User: The target is a helicase associated domain-containing protein from Streptomyces, possibly just one domain of it, and the binder is a nanobody.

Target: MKPLETPSPAPAVARTKGPSKAQTAFQRGLAALTQWIEREGDRPVPRKAAMILPDGTETKLGIWYSNIKQRRDKLDQQQLDALRHLGVEWE

Starting nanobody: EVQLVESGGGLVQPGRSLTLSCAASGFTGIGLKAGWYRQAPGKQRELVAAIIGGRTKYIDSVRGRFTISRDNAKNSIYLQMNSLRPEDTALYYCARTSLDLLLLKIYTFWGQGTQVTVSS

Predicted starting complex, target first:
């Protein structure tokens, strides 16, 4: 049985230089993947899937997901933890 | 700002059914992992059921009797509890995570709980 997670408040956004372009692309892809899972459940992400994020922008989820899977050995621990939390398991 | 409100608890006889609901408000993020926990008097809080995307998990004592589900349009999760037993008596909490996309951090929020009592 895993330990119970402790609640914590969301911190204020730190005033730093903006995220790298790679981090922004990952966060947008992760948001799109979350929307897909909410709408489609455990159905596989089709290569042509695209999602409109709340800010009105389009993310080509299918291509993004395929690229992240192909490069999974290059993801850092925070990125892997976020994917695992969404139930993404590649192995 | 984020609030989770459970409802649907009550006093019922063994063998009956209840549906618990958990409505989220003030939540602006995209839905993530959600679940139901329970705490019986004198015991530690325990997981009952979780939903992550399309996948569900249950503890053995409720498998086949309880069903967790989610309605993203209503920003709500549900727990259908069938064939209730006295040992299911507990305060039931919903929990929901939020992913901060800027920090890639996961935060967990809890409701205040809804009482389920199964007694003759």
């Amino acid at each position: 049985m895993k330990p119970l997670e402790t609640p914590s408040p969301a911190p204020a956004v730190a005033r730093t230089k903006g995220p790298s372009k790679a981090q922004t692309a990952f966060q947008r892809g992760l948001a799109a993947l979350t929307q897909w899972i909410e709408r489609e459940g455990d159905r596989p992400v089709p290569r042509k899937a695209a999602m409109i994020l709340p800010d009105g922008t389009e993310t080509k989820l299918g291509i993004w997901y395929s690229n992240i899977k192909q490069r999974r050995d290059k993801l850092d621990q925070q990125q892997l933890d976020a994917l695992r939390h969404l139930g993404v398991e590649w192995e | 700002e984020v609030q989770l409100v459970e409802s649907g608890g009550g006093l019922v006889q063994p063998g009956r059914s209840l549906t618990l609901s958990c409505a989220a408000s003030g939540f602006t993020g995209i839905g993530l992992k959600a679940g139901w926990y329970r705490q019986a008097p004198g015991k530690q809080r325990e997981l009952v059921a979780a939903i992550i995307g399309g996948r569900t998990k249950y503890i053995d004592s409720v498998r086949g009797r309880f069903t967790i589900s989610r309605d993203n349009a209503k920003n709500s999760i549900y727990l259908q509890m069938n064939s209730l037993r006295p040992e299911d008596t507990a305060l039931y909490y919903c929990a929901r995570t939020s992913l901060d996309l800027l920090l890639l951090k996961i935060y967990t929020f809890w409701g205040q709980g809804t009482q389920v009592t199964v007694s003759s």

Where is the site?

Reply: It lies mainly on helices, in the target stretches from Phe26 to Glu38 and from Gln78 to Leu86. All structures and changes in binding here come from computation, not measurement. Numbering runs sequentially along each chain, without an antibody scheme.

User: Nanobody Lys33, in CDR1, only grazes target His85. What does K33S do?

Reply: The variant scores below the starting design, which remains the current lead. It has no reliable pose, so the contacts leave the loss unexplained.

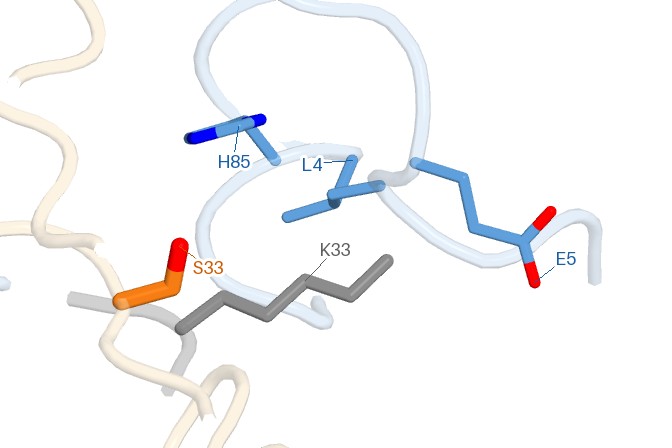
K33S near target Leu4, Glu5 and His85, with the old side chain gray, the new one orange and target residues blue. Dashes in these pictures mark polar contacts in a single prediction; only those that persist from model to model count as bonds in the text.

User: What about L102V in CDR3, where the leucine brushes target Gln27?

Reply: Predicted binding is about the same, and leucine stays. The valine's backbone hydrogen-bonds to Gln27, an interaction that probably depends little on which of these side chains is present.

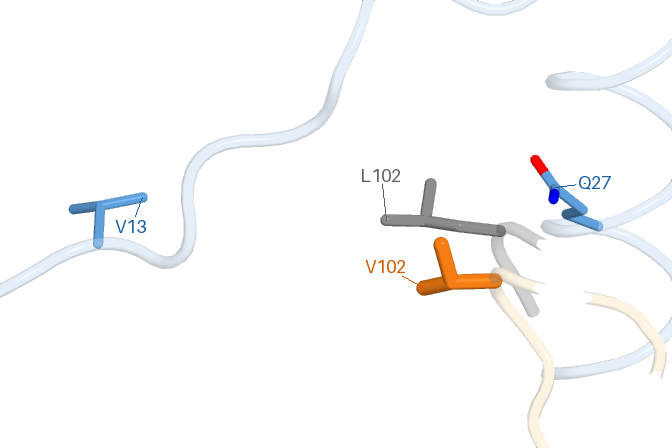
L102V beside target Val13 and Gln27.

User: Leu99 in CDR3 rests against target Ala82. How does L99V fare?

Reply: It is predicted to bind more weakly and is dropped. No dependable pose emerges, but valine may be too short to reach alanine's small methyl group.

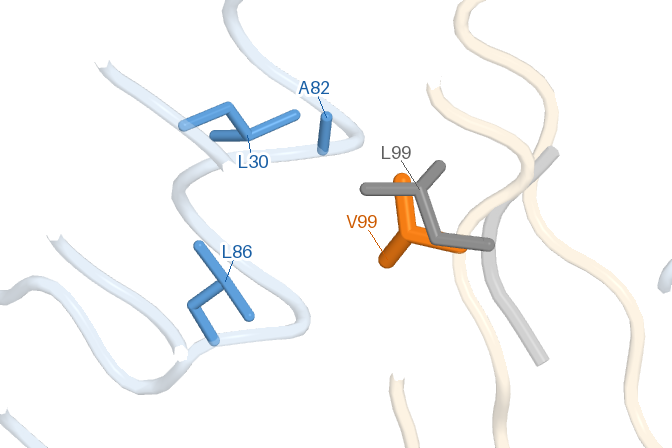
L99V with target Leu30, Ala82 and Leu86.

User: T108E changes a CDR3 threonine that skims target Glu5, Pro7 and Ser8. What happens?

Reply: This variant scores far above the start and becomes the current lead. The glutamate has no lasting target contact. Elsewhere, nanobody Ile30 gains a backbone hydrogen bond to target His85, while nanobody Leu101 loses its backbone bond to target Gln27 and nanobody Ile106 leaves His85. Any benefit therefore seems indirect.

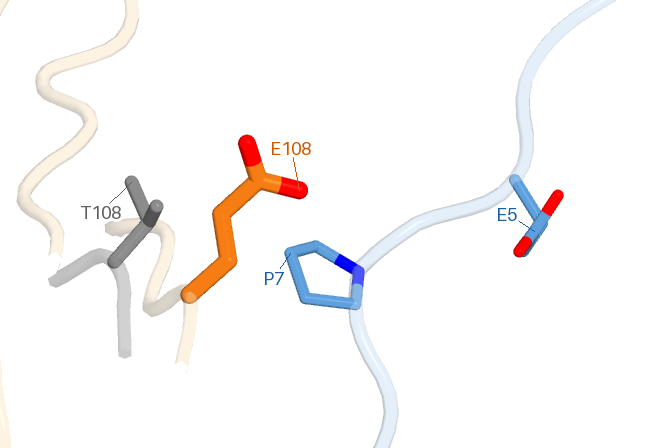
T108E near target Glu5 and Pro7.

User: In that lead, CDR3's Tyr107 has no persistent contact with the target. And Y107V?

Reply: Predicted binding is much weaker, so tyrosine stays. The variant cannot be placed with confidence. The ring might support the loop's shape, though the contacts offer no explanation.

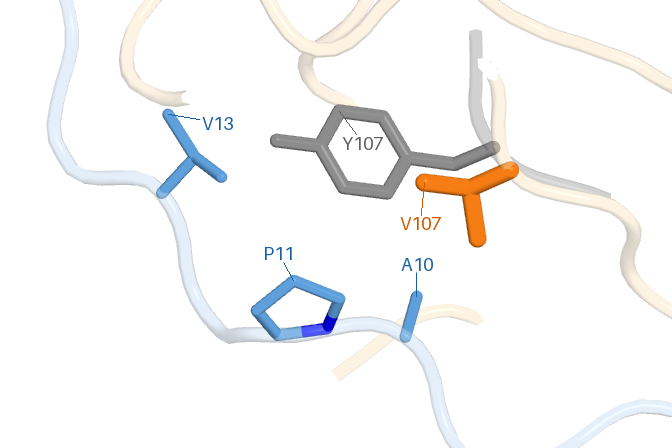
Y107V laid onto the earlier design's pose, with target Ala10, Pro11 and Val13.

User: Thr97 in CDR3 hydrogen-bonds to target His85. What comes of T97K?

Reply: It is predicted to bind more tightly, and the mutation joins T108E in the current lead. Lysine only brushes His85, but nanobody Leu101 now packs against target Gln27. A small loop adjustment may outweigh the lost hydrogen bond.

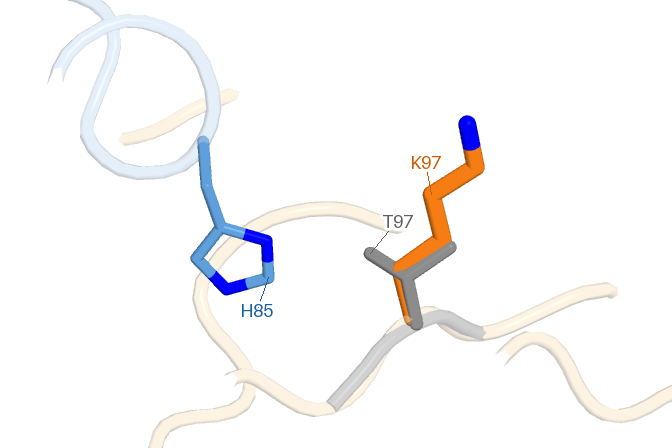
T97K beside target His85, with the old binder laid onto the new pose.

User: How about L104I? That CDR3 leucine lies against target Phe26 and Gln27.

Reply: It scores far below the current lead and is set aside. The pose shifts, with isoleucine touching target Gln23, Phe26, Gln27 and Gln78 and making a backbone hydrogen bond to Gln78. Nanobody Ile106 regains target His85, while nanobody Leu101 loses Gln27. Branching next to the backbone may force a poorer fit despite the added contacts.

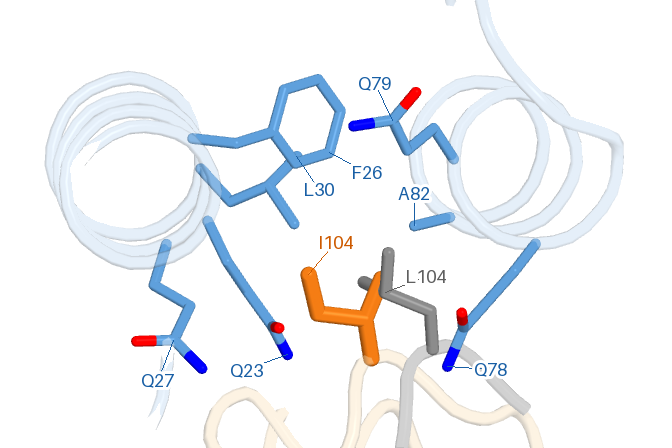
L104I among target residues including Gln23, Phe26, Gln27 and Gln78.

User: Ile106 in CDR3 sits against target Asp81. What does I106Q give?

Reply: The variant scores above the current lead and replaces it. Glutamine hydrogen-bonds to the backbone of Asp81 and to target His85, and also packs against that histidine. Nanobody Leu104 picks up target Gln78, while nanobody Leu101 loses target Ala31. An amide probably suits this polar patch because it offers hydrogen bonds that a hydrocarbon cannot.

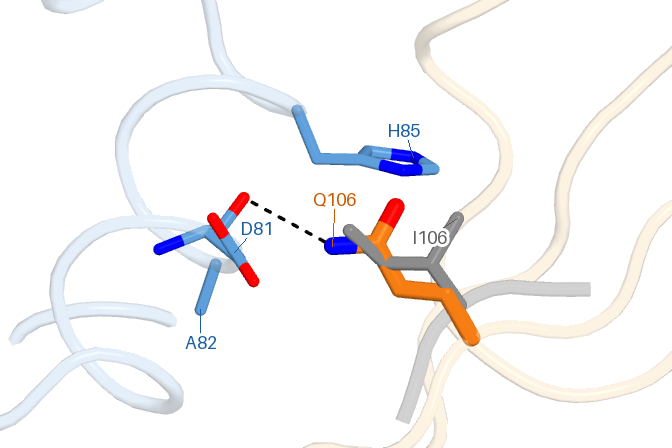
I106Q with target Asp81, Ala82 and His85.

User: Nanobody Glu108 has no stable partner on the target. What if E108T restores the threonine?

Reply: Predicted binding is essentially unchanged, and glutamate is kept. Threonine finds no stable partner either. Glutamate's earlier advantage may depend on the surrounding sequence, which has since changed.

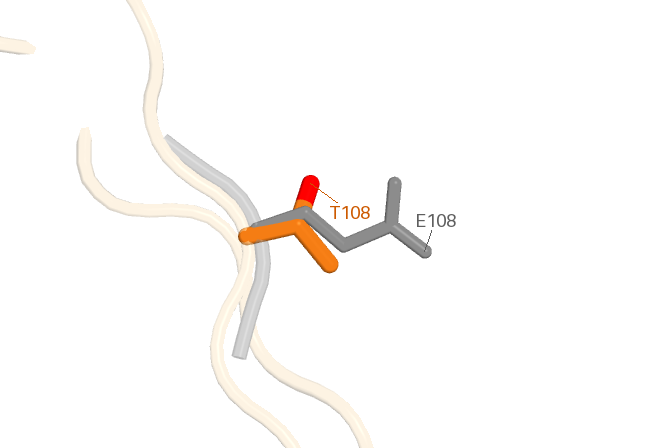
E108T, with no target residue near enough to draw.

User: Gly53 in CDR2 lightly touches target Ile37, His85, Leu86 and Gly87. How does G53V do?

Reply: It is predicted to bind much more weakly, so glycine remains. There is no trustworthy pose. A side chain may not fit here, or the loop may need glycine's backbone freedom.

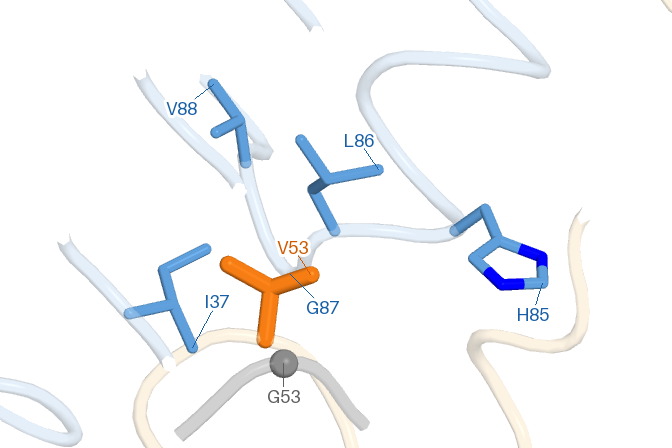
G53V laid onto the earlier design's pose, near target Ile37, His85, Leu86 and Gly87.

User: Ile30 in CDR1 packs against target Thr34, and its backbone bonds to target His85. What about I30Q?

Reply: That variant falls far below the current lead and is discarded. Its placement is uncertain, but a flexible, polar glutamine plausibly covers the threonine's methyl group less well than isoleucine.

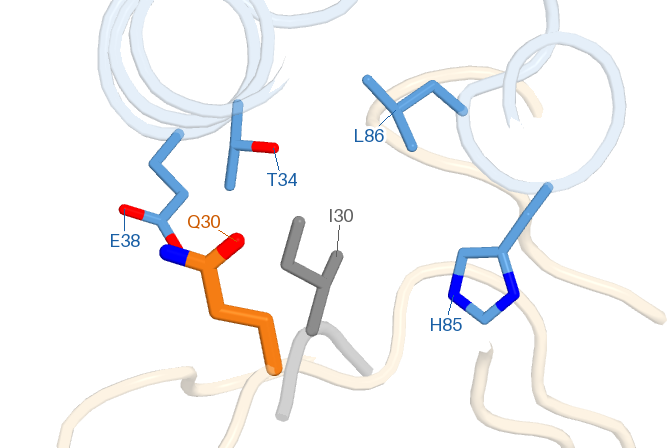
I30Q laid onto the earlier design's pose, with target Thr34, Glu38, His85 and Leu86.

User: L101Y replaces the CDR3 leucine lying on target Gln27 and Leu30. What is the result?

Reply: Much weaker binding is predicted, and leucine is retained. No convincing pose appears. Tyrosine's long, rigid ring may be too bulky for this spot on the helix.

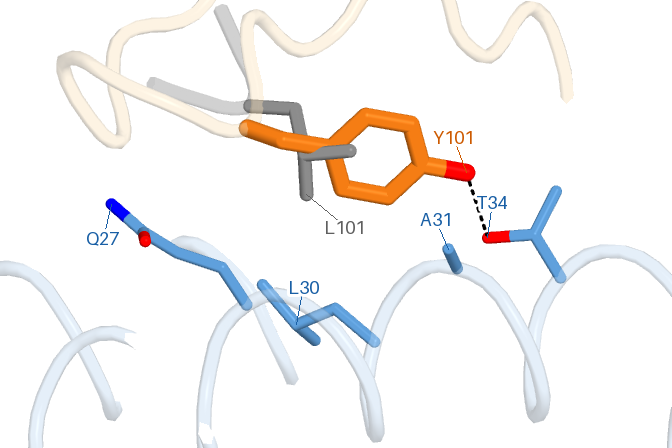
L101Y beside target Gln27, Leu30, Ala31 and Thr34.

User: Leu32 in CDR1 contacts target Thr34 and Ile37, with a backbone hydrogen bond to target His85. What does L32G do?

Reply: It scores far below the current lead, which stands. The backbone bond survives, but the packing disappears and the pose shifts. Nanobody Gln106 loses its hydrogen bond to His85, and nanobody Leu102 meets target Pro19. The Leu32 side chain seems to anchor the nanobody against the helix.

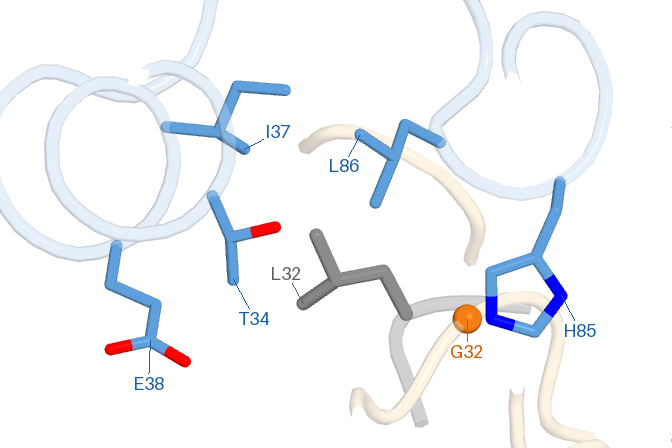
L32G with target Thr34, Ile37, Glu38, His85 and Leu86.

User: And S98E, at a CDR3 serine that just reaches target His85?

Reply: The variant is predicted to bind more weakly and is not kept. Glutamate touches His85 just as lightly, so the contacts don't account for the decline. Its size or charge may disturb the loop.

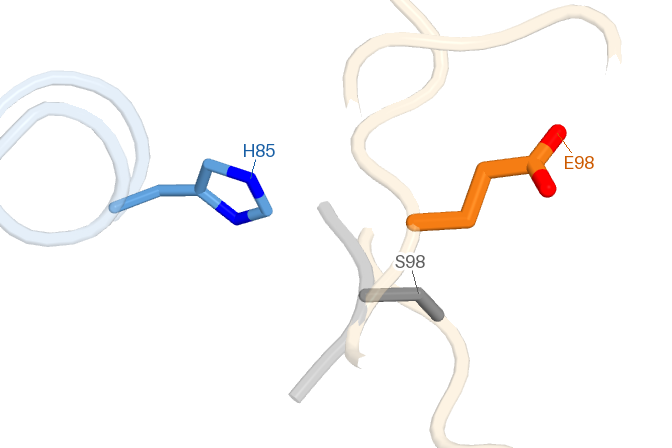
S98E next to target His85.

User: What about G53L, at the CDR2 glycine that grazes target Ile37, His85, Leu86 and Gly87?

Reply: It scores far below the current lead, so glycine stays. Leucine packs against Ile37 and Leu86, but the nanobody adopts a different pose. Together with the valine result, this suggests that the lead's arrangement cannot accommodate bulk here.

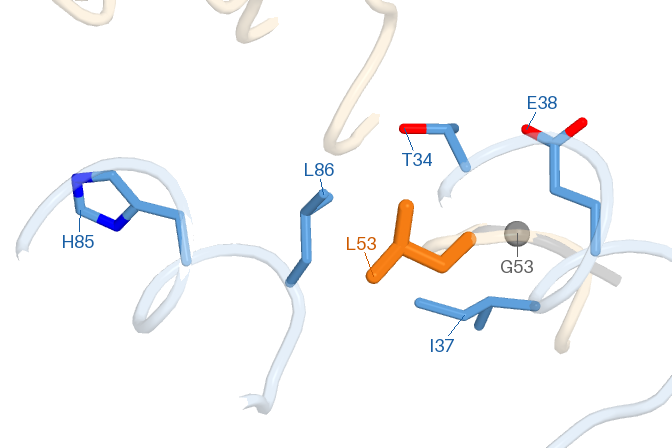
G53L with the old binder laid onto the new pose, near target residues including Ile37, His85 and Leu86.

User: How does L32N compare, given that this CDR1 leucine lies on target Thr34 and Ile37 and bonds through its backbone to target His85?

Reply: It is predicted to bind far more weakly and is dropped. Asparagine merely skims His85. Nanobody Asn72 loses target Glu38, and nanobody Leu101 trades target Gln27 for Ala31. Like glycine, asparagine probably lacks the nonpolar surface needed here.

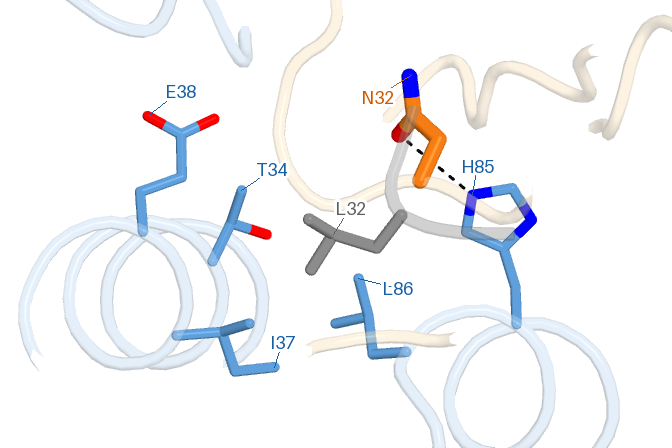
L32N among target Thr34, Ile37, Glu38, His85 and Leu86.

User: Which design is best overall?

Reply: The one carrying T97K, I106Q and T108E. It scores far above the start, and its interface is modelled with confidence.

Its sequence is: EVQLVESGGGLVQPGRSLTLSCAASGFTGIGLKAGWYRQAPGKQRELVAAIIGGRTKYIDSVRGRFTISRDNAKNSIYLQMNSLRPEDTALYYCARKSLDLLLLKQYEFWGQGTQVTVSS

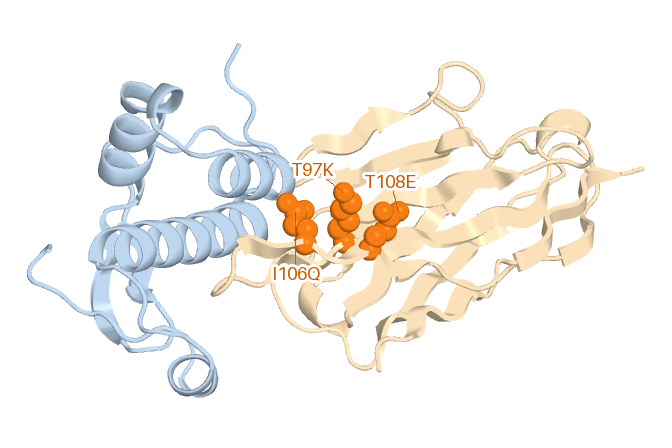
The whole final complex, with the target pale blue, the nanobody pale orange and side chains that differ from the start as orange spheres.

User: What does this target want from a binder?

Reply: The predictions favor aliphatic side chains of the right shape along its helices. In CDR1, Ile30 and Leu32 cover target Thr34, with Leu32 also reaching target Ile37. In CDR3, Leu99 meets target Ala82 and His85, Leu101 meets target Gln27 and Leu30, and Leu104 meets target Phe26, Gln27 and Gln78.

Target His85 is the polar hub, hydrogen-bonding to the CDR1 backbone and to nanobody Gln106, where an amide is favored over isoleucine. The backbones of nanobody Leu102 and Leu103 add bonds to target Gln27 and Gln78, respectively.

Elsewhere on the nanobody, the predictions favor Lys33, Gly53, Lys97 and Tyr107, while position 102 tolerates valine and position 108 accepts glutamate or threonine in the final sequence. They argue against bulk at 53, tyrosine at 101, glutamate at 98, branching next to the backbone at 99 or 104, and giving up the nonpolar side chains at 30 or 32.